# Fitting a minibinder to a carboxymuconolactone decarboxylase family protein

This site on a carboxymuconolactone decarboxylase family protein mixes charged and amide side chains with small nonpolar patches. A binder must cover the patches while finding partners for the polar groups it shields from water.

Target sequence: MTETAGTHTVGDGFGGTVGDEERHKRGMDRMRQVLGPHADTVLGDLAEVAPELGRFIVEFAYGEVHSSPGLDHRQRSLVAISVLSGIGGCDPALGLHVHGALNVGLDPSEIVEAVMQCAVYAGFPRALCAMAVVRKVFEERGVLPRE

Starting 94-residue binder: SELTPEEELEEILDEYAAEYGFDEEERENAARLIKSLGRFKGGKLDFYLIYSFLANLKAENRKKILKSKKFLDLLKKNFTDEQYKQLIKLGEED

Computed backbone of the complex, before any changes:
């Protein structure tokens, strides 16, 4: 063990330090555990415009917030769906997290109940828009109820 | 064989849990995966559920299962070449 015991992380323009590689790896692991292959698609799309935003998502959102021990992946997916449904105007992100909720084992009925509950606080128009996204993802994933 | 893909997967995961020592969380995730797959007609495997399950395994256990001929054959049979390559890539990471 010699020579380069210090930090060798080169900043990506925002001042990386010792431990940033660990945050990044942890964040990538968490993001893939929840979003599956969509994680790489999102980061790939951002790499063409703002790779730093992708890094912030990986390192902060997943490496720090999602890696906190208090909530599991399923609980965090319910929070994400609820917030995105309530604020509205975030259909791509909402769809991504409905996929994520299914990936981590939430039942389709639990996802529907979370969106229905948003109507109590954010109003029926927000809940209806969110439910359209949910229906589209359920159709894509093959989990719509048989009718 | 008479097993659906989901039933075949369940047998493989039971064998791996016993032989390679899945921890409590990994066993719970395997059980949750099988329960979630029960929603699919004919025991069809869902690519995203399999991906998330593999991503949640400890790296050592993920690498071991991705070297199993039974498991790899199941993946090849049920997924496209591109999907298969994405799953295998998970076994190449620490």
């Amino acid at each position: 063990m010699t020579e380069t015991a210090g930090t060798h992380t080169v900043g990506d323009g925002f001042g990386g330090t010792v431990g940033d590689e660990e945050r990044h790896k942890r964040g990538m692991d968490r993001m893939r555990q929840v979003l599956g292959p969509h994680a790489d698609t999102v980061l790939g799309d951002l790499a063409e415009v703002a790779p730093e935003l992708g890094r912030f998502i990986v390192e902060f959102a997943y490496g720090e917030v999602h890696s906190s021990p208090g909530l599991d992946h399923r609980q965090r997916s319910l929070v994400a769906i609820s917030v995105l449904s309530g604020i509205g105007g975030c259909d791509p992100a909402l769809g991504l997290h409905v996929h994520g909720a299914l990936n981590v084992g939430l039942d389709p009925s639990e996802i529907v109940e979370a969106v229905m509950q948003c109507a109590v606080y954010a109003g029926f128009p927000r809940a209806l828009c969110a439910m359209a996204v949910v229906r589209k993802v359920f159709e894509e994933r093959g989990v719509l109820p048989r009718e | 064989s008479e097993l659906t893909p989901e039933e075949e997967l369940e047998e493989i995961l039971d064998e791996y849990a016993a032989e390679y020592g899945f921890d409590e969380e990994e066993r719970e995730n395997a059980a949750r995966l099988i329960k979630s797959l029960g929603r699919f007609k004919g025991g069809k495997l869902d690519f995203y559920l399999i991906y998330s399950f593999l991503a949640n395994l400890k790296a050592e256990n993920r690498k071991k299962i991705l070297k199993s001929k039974k498991f790899l054959d199941l993946l090849k049979k049920n997924f496209t070449d591109e999907q298969y390559k994405q799953l295998i890539k998970l076994g190449e990471e620490d």

Every structure and outcome here comes from computation, with no measurement behind it. Replaced residues belong to the binder, and their contact partners to the target. The starting design is the current lead until a variant outranks it.

## Helix 2, the following loop and helix 3

Trial 1. What follows from tyrosine in place of both Arg32 and Phe40, and isoleucine in place of Lys41? Binder Arg32 lies against target Arg74 and Gly105, Phe40 touches Val143, and Lys41 has no steady partner.

Prediction: The variant ranks far worse. It cannot be placed reliably, so the cause is unclear.

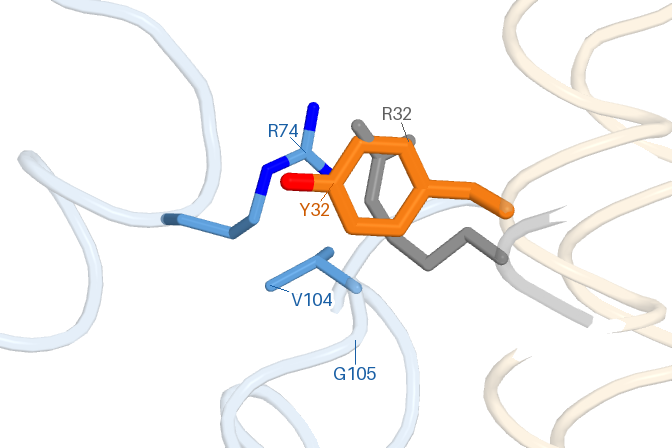
Tyrosine (orange) in place of binder Arg32 (gray), with target Arg74 and Gly105 (blue). Here and below, any dashes link polar atoms that lie close in one sampled model; the discussion ignores those that don't recur across predictions.

Trial 2. How does the binder fare with lysine in place of Arg32, glutamate in place of Asp46 and leucine in place of Tyr48? Asp46 forms a salt bridge with target Arg141, while Tyr48 covers Pro37, His38 and Arg141.

Prediction: Predicted affinity is lower. Lysine and glutamate find no steady partners, leucine misses His38, and the binder shifts. New salt bridges elsewhere apparently fail to compensate.

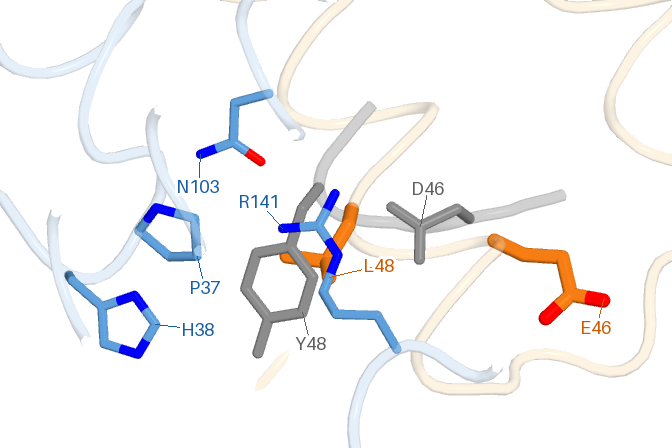
Leucine in place of Tyr48 and glutamate in place of Asp46, with target His38 and Arg141.

Trial 3. What about lysine in place of Phe40, alanine in place of Ser52 and asparagine in place of Asp94? Phe40 touches target Val143, Ser52 hydrogen-bonds to the Gln33 and Asn103 backbones, and Asp94's backbone bonds to Lys25.

Prediction: This is a poorer predicted binder. The Lys25 bond survives, but lysine and alanine only graze the target. Losing serine's hydroxyl may contribute.

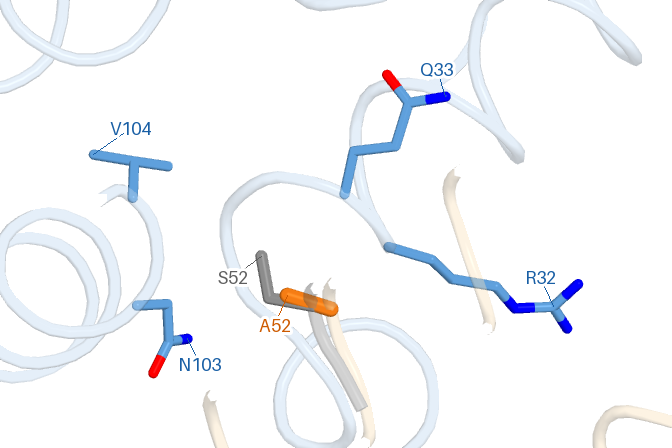
Alanine in place of Ser52, with target Gln33 and Asn103.

Trial 4. What happens with arginine in place of Phe40, aspartate in place of Tyr48 and serine in place of Leu49? Phe40 touches target Val143, Tyr48 covers Pro37, His38 and Arg141, and Leu49 meets Asn103.

Prediction: The variant ranks better and becomes the current lead. All three engage target Arg141: arginine bonds to its backbone, aspartate forms a salt bridge and serine a hydrogen bond. Aspartate also bonds to His38. This polar network probably suits the site better than the hydrophobic packing did.

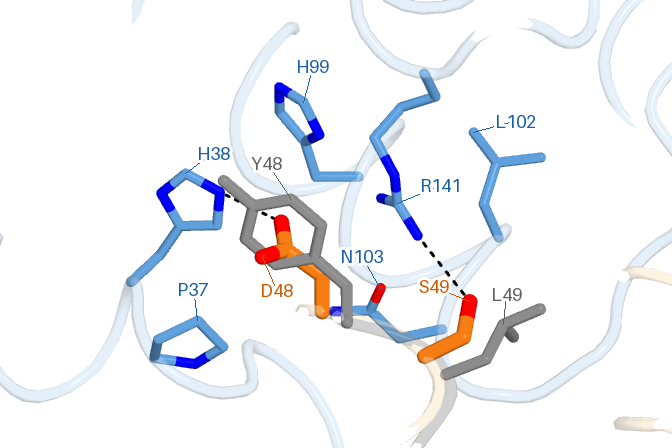
Aspartate in place of Tyr48 and serine in place of Leu49, with target His38 and Arg141.

## The patch around target Asp107

Trial 5. What comes of valine in place of Ile34, tryptophan in place of Arg39 and alanine in place of Ser68? Only Arg39 has a steady contact, a salt bridge with target Asp107.

Prediction: The design is inferior by the score. Tryptophan touches only Pro108, perhaps too little to repay the lost bridge, and binder Tyr51 and Ala55 leave target Arg32.

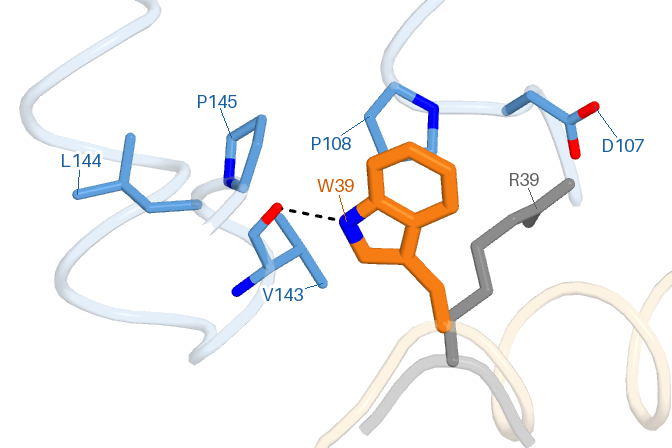
Tryptophan in place of Arg39, with target Asp107 and Pro108.

Trial 6. What if tryptophan in place of Arg39 comes with lysine in place of Glu19 and asparagine in place of Asp94? Arg39 pairs with target Asp107, Glu19 has no partner, and Asp94 now just brushes Lys25.

Prediction: The set is predicted to be beneficial and is carried forward. Tryptophan spreads over Leu102, Gly105 through Pro108, and Val143, hydrogen-bonding to Asp107. Asn94's backbone bonds to Lys25, while Lys19 stays free. The broad ring contact probably helps, though why tryptophan settles differently here is unexplained.

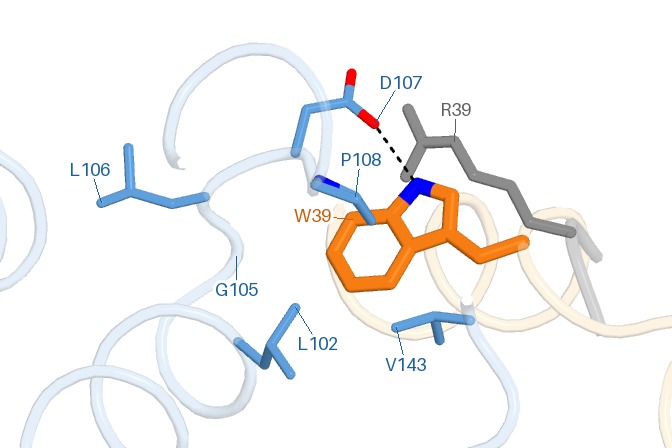
Tryptophan in place of Arg39, with target Leu102, Asp107 and Val143.

## The face of helix 3

Trial 7. What is the effect of isoleucine in place of Lys41, arginine in place of Tyr51 and histidine in place of Ser52? Lys41 touches target Glu147. Tyr51 covers target Arg32, Gly36 and Pro37 and bonds to Asp40, while Ser52 meets Gln33 and Asn103.

Prediction: Predicted affinity is far lower, with no dependable binding geometry. Histidine may be too bulky, and arginine may repel target Arg32.

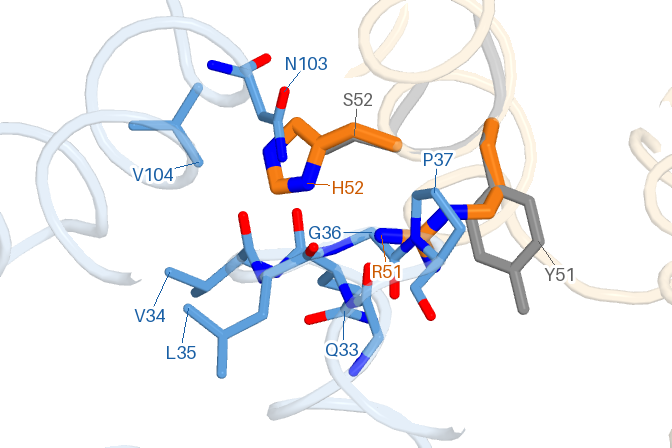
Histidine in place of Ser52 and arginine in place of Tyr51, overlaid on the earlier pose with target Arg32 and Asn103.

Trial 8. How about glutamate in place of Asp48, aspartate in place of Tyr51 and phenylalanine in place of Ala55? Asp48 bonds to target His38 and Arg141, Tyr51 covers the Pro37 patch, and Ala55 touches target Arg32 and Gln33.

Prediction: The variant ranks far worse. Glutamate keeps the old partners, aspartate pairs with target Arg32, and phenylalanine reaches Asp29. However, tyrosine's Gly36 and Asp40 contacts vanish and binder Trp39 loses part of its footprint, which may outweigh those gains.

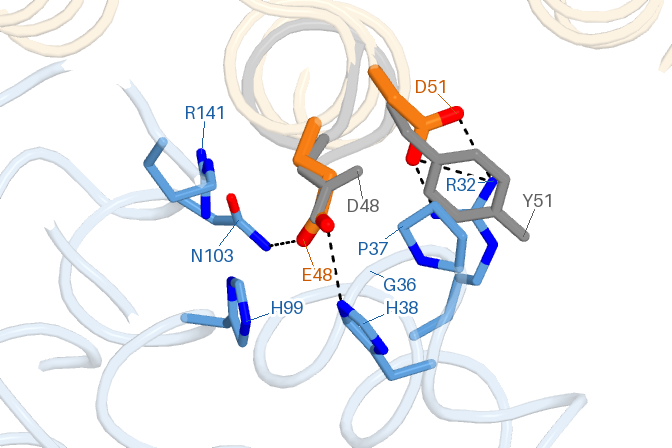
Glutamate in place of Asp48 and aspartate in place of Tyr51, with target Arg32 and Arg141.

## Helix 2 and the C-terminus

Trial 9. What results from arginine in place of Trp39, histidine in place of Asn78 and glutamine in place of Asn94? Trp39 covers the target's Asp107 patch, Asn78 has no partner, and Asn94 bonds to Lys25.

Prediction: The set is predicted to be deleterious. The Lys25 bond persists and arginine regains the Asp107 salt bridge, but probably covers too little of the patch.

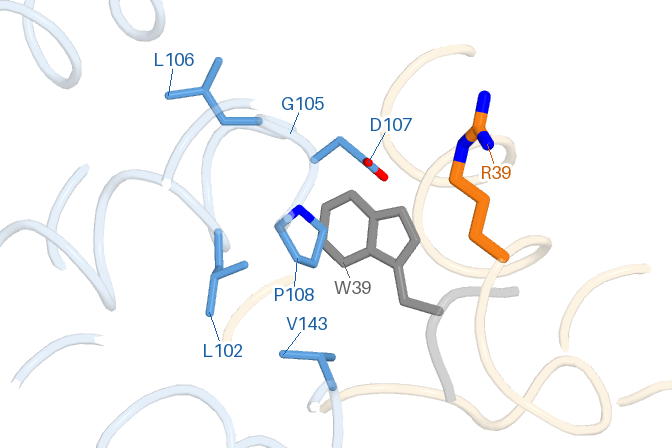
Arginine in place of Trp39, with target Leu102 and Asp107.

Trial 10. And arginine in place of Trp39, with lysine in place of Arg40 and aspartate in place of Asn94? Trp39 and Asn94 sit as before, while Arg40 touches target Val143 and bonds to Arg141's backbone.

Prediction: This is a poorer predicted binder. The bonds to Arg141 and Lys25 remain, while arginine reaches only Asp107 and Pro108, again suggesting that the ring matters.

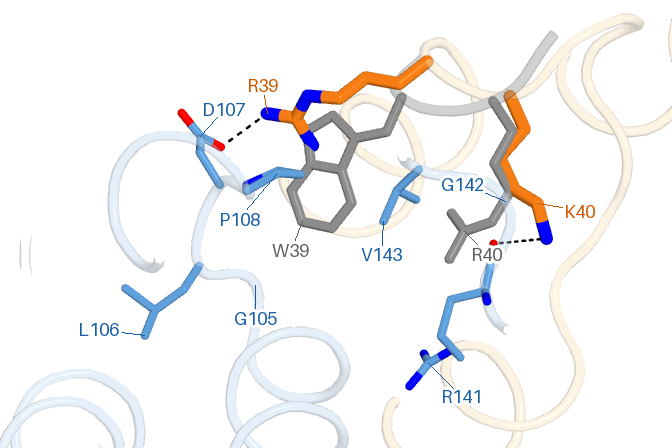
Arginine in place of Trp39 and lysine in place of Arg40, with target Asp107 and Arg141.

## Helix 3 and its surroundings

Trial 11. What happens with phenylalanine in place of Tyr51, glycine in place of Ser52 and lysine in place of Gln86? Tyr51 bonds to target Asp40, Ser52 bonds to Gln33's backbone, and Gln86 grazes Pro37.

Prediction: The design is far inferior by the score, and its placement is uncertain. Two lost hydroxyls and glycine's tendency to loosen helices are plausible causes.

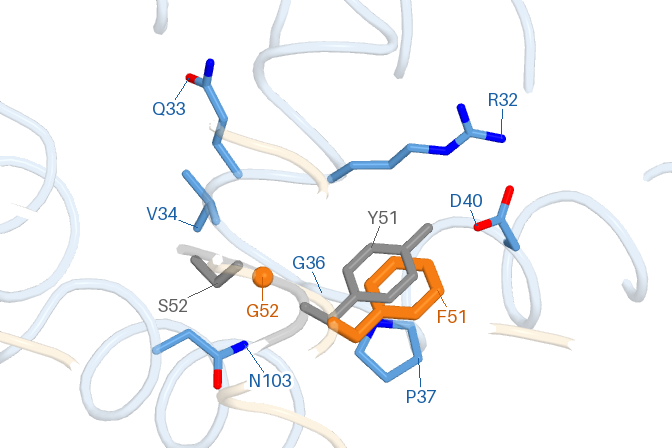
Phenylalanine in place of Tyr51 and glycine in place of Ser52, with target Gln33 and Asp40.

Trial 12. What follows from phenylalanine in place of Asn29, lysine in place of Asp48 and threonine in place of Asn56? Asn29 brushes target Arg74, Asp48 pairs with Arg141, and Asn56 bonds to His73 and Gln33's backbone.

Prediction: Predicted affinity is much lower, and no reliable complex emerges. Reversing the charge beside Arg141 is a likely contributor.

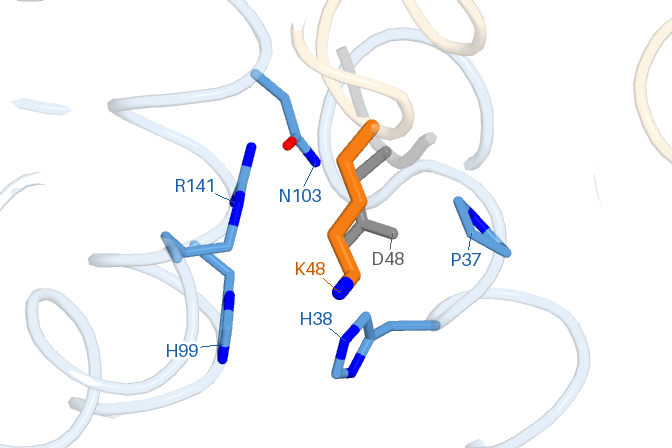
Lysine in place of Asp48, with target His38 and Arg141.

Trial 13. How does the binder respond to aspartate in place of Asn29 and glutamate in place of both Tyr51 and Ala55? Asn29 brushes target Arg74, and the other two rest against target Arg32 and nearby residues.

Prediction: It ranks far worse, without a trustworthy pose. Carboxylates may suit these packing positions poorly, especially near target Asp40.

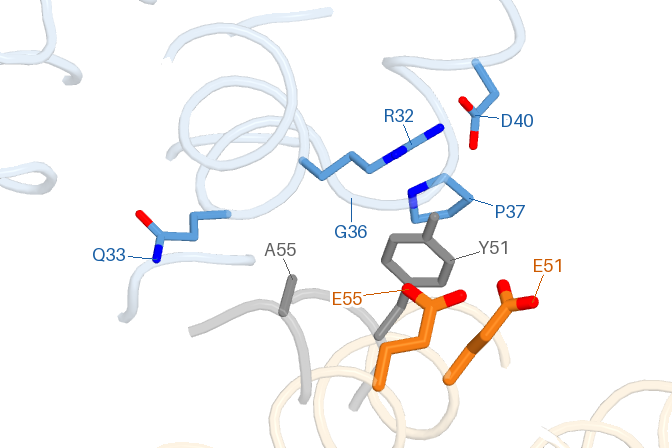
Glutamate in place of Tyr51 and Ala55, with target Arg32 and Asp40.

Trial 14. What comes of proline in place of Glu2, threonine in place of Ser52 and glutamate in place of Lys85? Only Ser52 has steady contacts, bonding to target Gln33's backbone and touching Asn103.

Prediction: The variant is superior by the score and becomes the current lead. Threonine nestles against both residues and hydrogen-bonds to Asn103. Its added methyl may improve the fit, although the other replacements, still without contacts, could contribute.

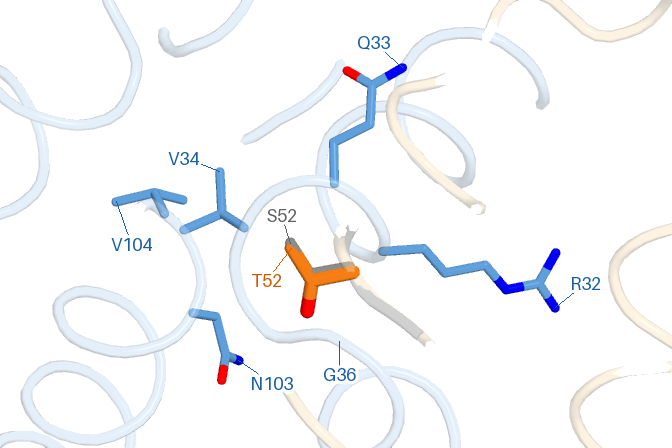
Threonine in place of Ser52, with target Gln33 and Asn103.

Trial 15. What about proline in place of Asp46, glutamate in place of Ser49 and aspartate in place of Asn56? Asp46 and Ser49 hold target Arg141, and Asn56 links Gln33 and His73.

Prediction: The set is predicted to be strongly deleterious. Glutamate pairs with Arg141, but proline has no partner and aspartate keeps only Gln33. Binder Thr52 and Ala55 also lose hydrogen bonds, suggesting a disturbed network along the helix.

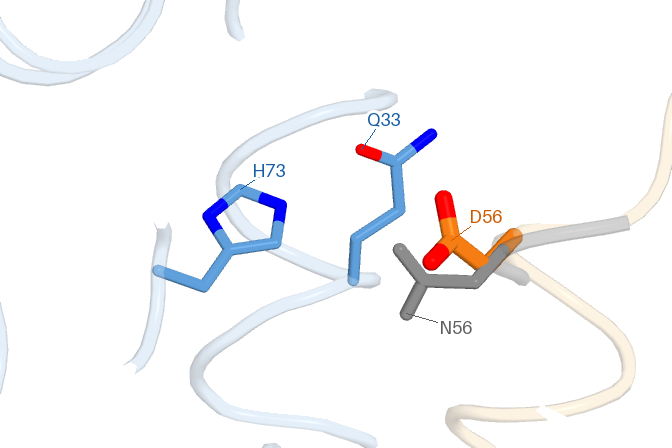
Aspartate in place of Asn56, with target Gln33 and His73.

Trial 16. What is the effect of arginine in place of Asp48, serine in place of Asn56 and asparagine in place of Glu93? Asp48 pairs with target Arg141 and Glu93 with target Arg32, while Asn56 links Gln33 and His73.

Prediction: This is a much poorer predicted binder, with no convincing placement. Removing two acids that face arginines, and adding a positive charge, probably costs attraction.

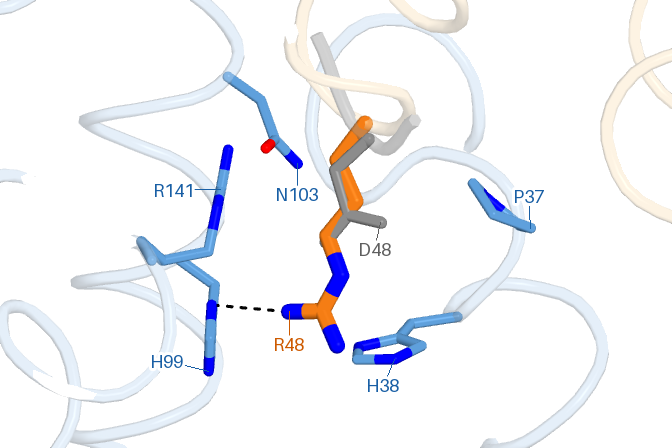
Arginine in place of Asp48, with target His38 and Arg141.

Trial 17. What results from glutamate in place of Arg32, alanine in place of Trp39 and serine in place of Tyr51? Binder Arg32 touches target Arg74, and the rings cover the Asp107 and Pro37 patches.

Prediction: The variant ranks far worse and cannot be positioned with confidence. Small side chains presumably leave both patches uncovered.

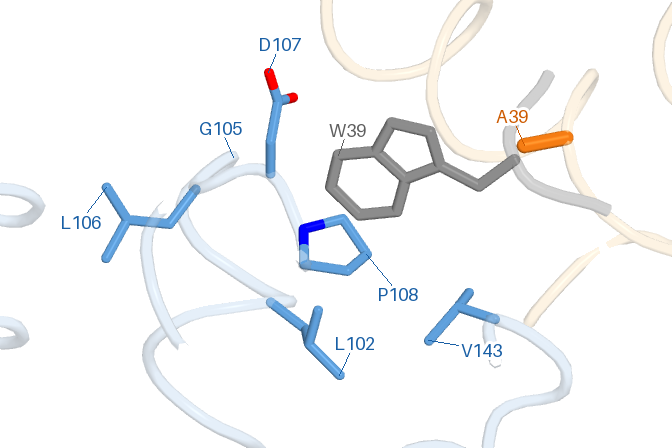
Alanine in place of Trp39, with target Leu102, Pro108 and Val143.

## The whole interface

The best design carries the replacements from trials 4, 6 and 14, ranks far better than the start and has a confidently predicted interface.

Its sequence: SPLTPEEELEEILDEYAAKYGFDEEERENAARLIKSLGWRKGGKLDFDSIYTFLANLKAENRKKILKSKKFLDLLKKNFTDEQYEQLIKLGEEN

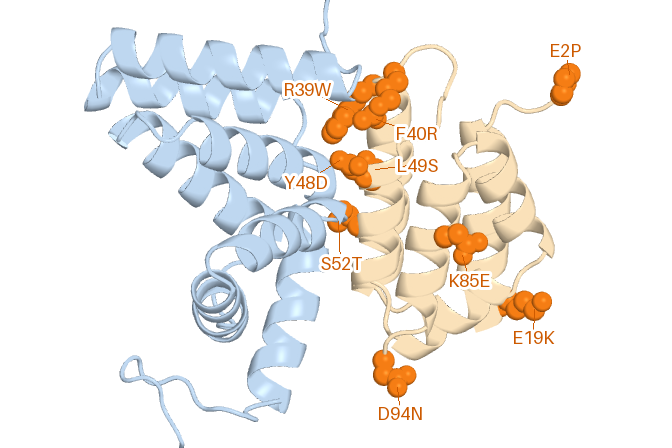
The final complex, with the target pale blue, the binder pale orange and side chains that differ from the start as orange spheres.

Because replacements come in groups, preferences at single positions are inferences. The predictions favor two aromatic anchors on the binder: Trp39, when it can spread over the target's Asp107 patch, and Tyr51, covering Gly36 and Pro37 while bonding to Asp40. They favor surrounding target Arg141 with acidic Asp46 and Asp48, the Ser49 hydroxyl, and Arg40 bonding to its backbone. Near target Gln33, they favor a small hydroxyl side chain such as Thr52, compact Ala55 and the Asn56 amide.

They disfavor sets that put positive charge at binder position 48, remove either aromatic anchor or the hydroxyl at 52, or replace Asn56, even when new salt bridges appear.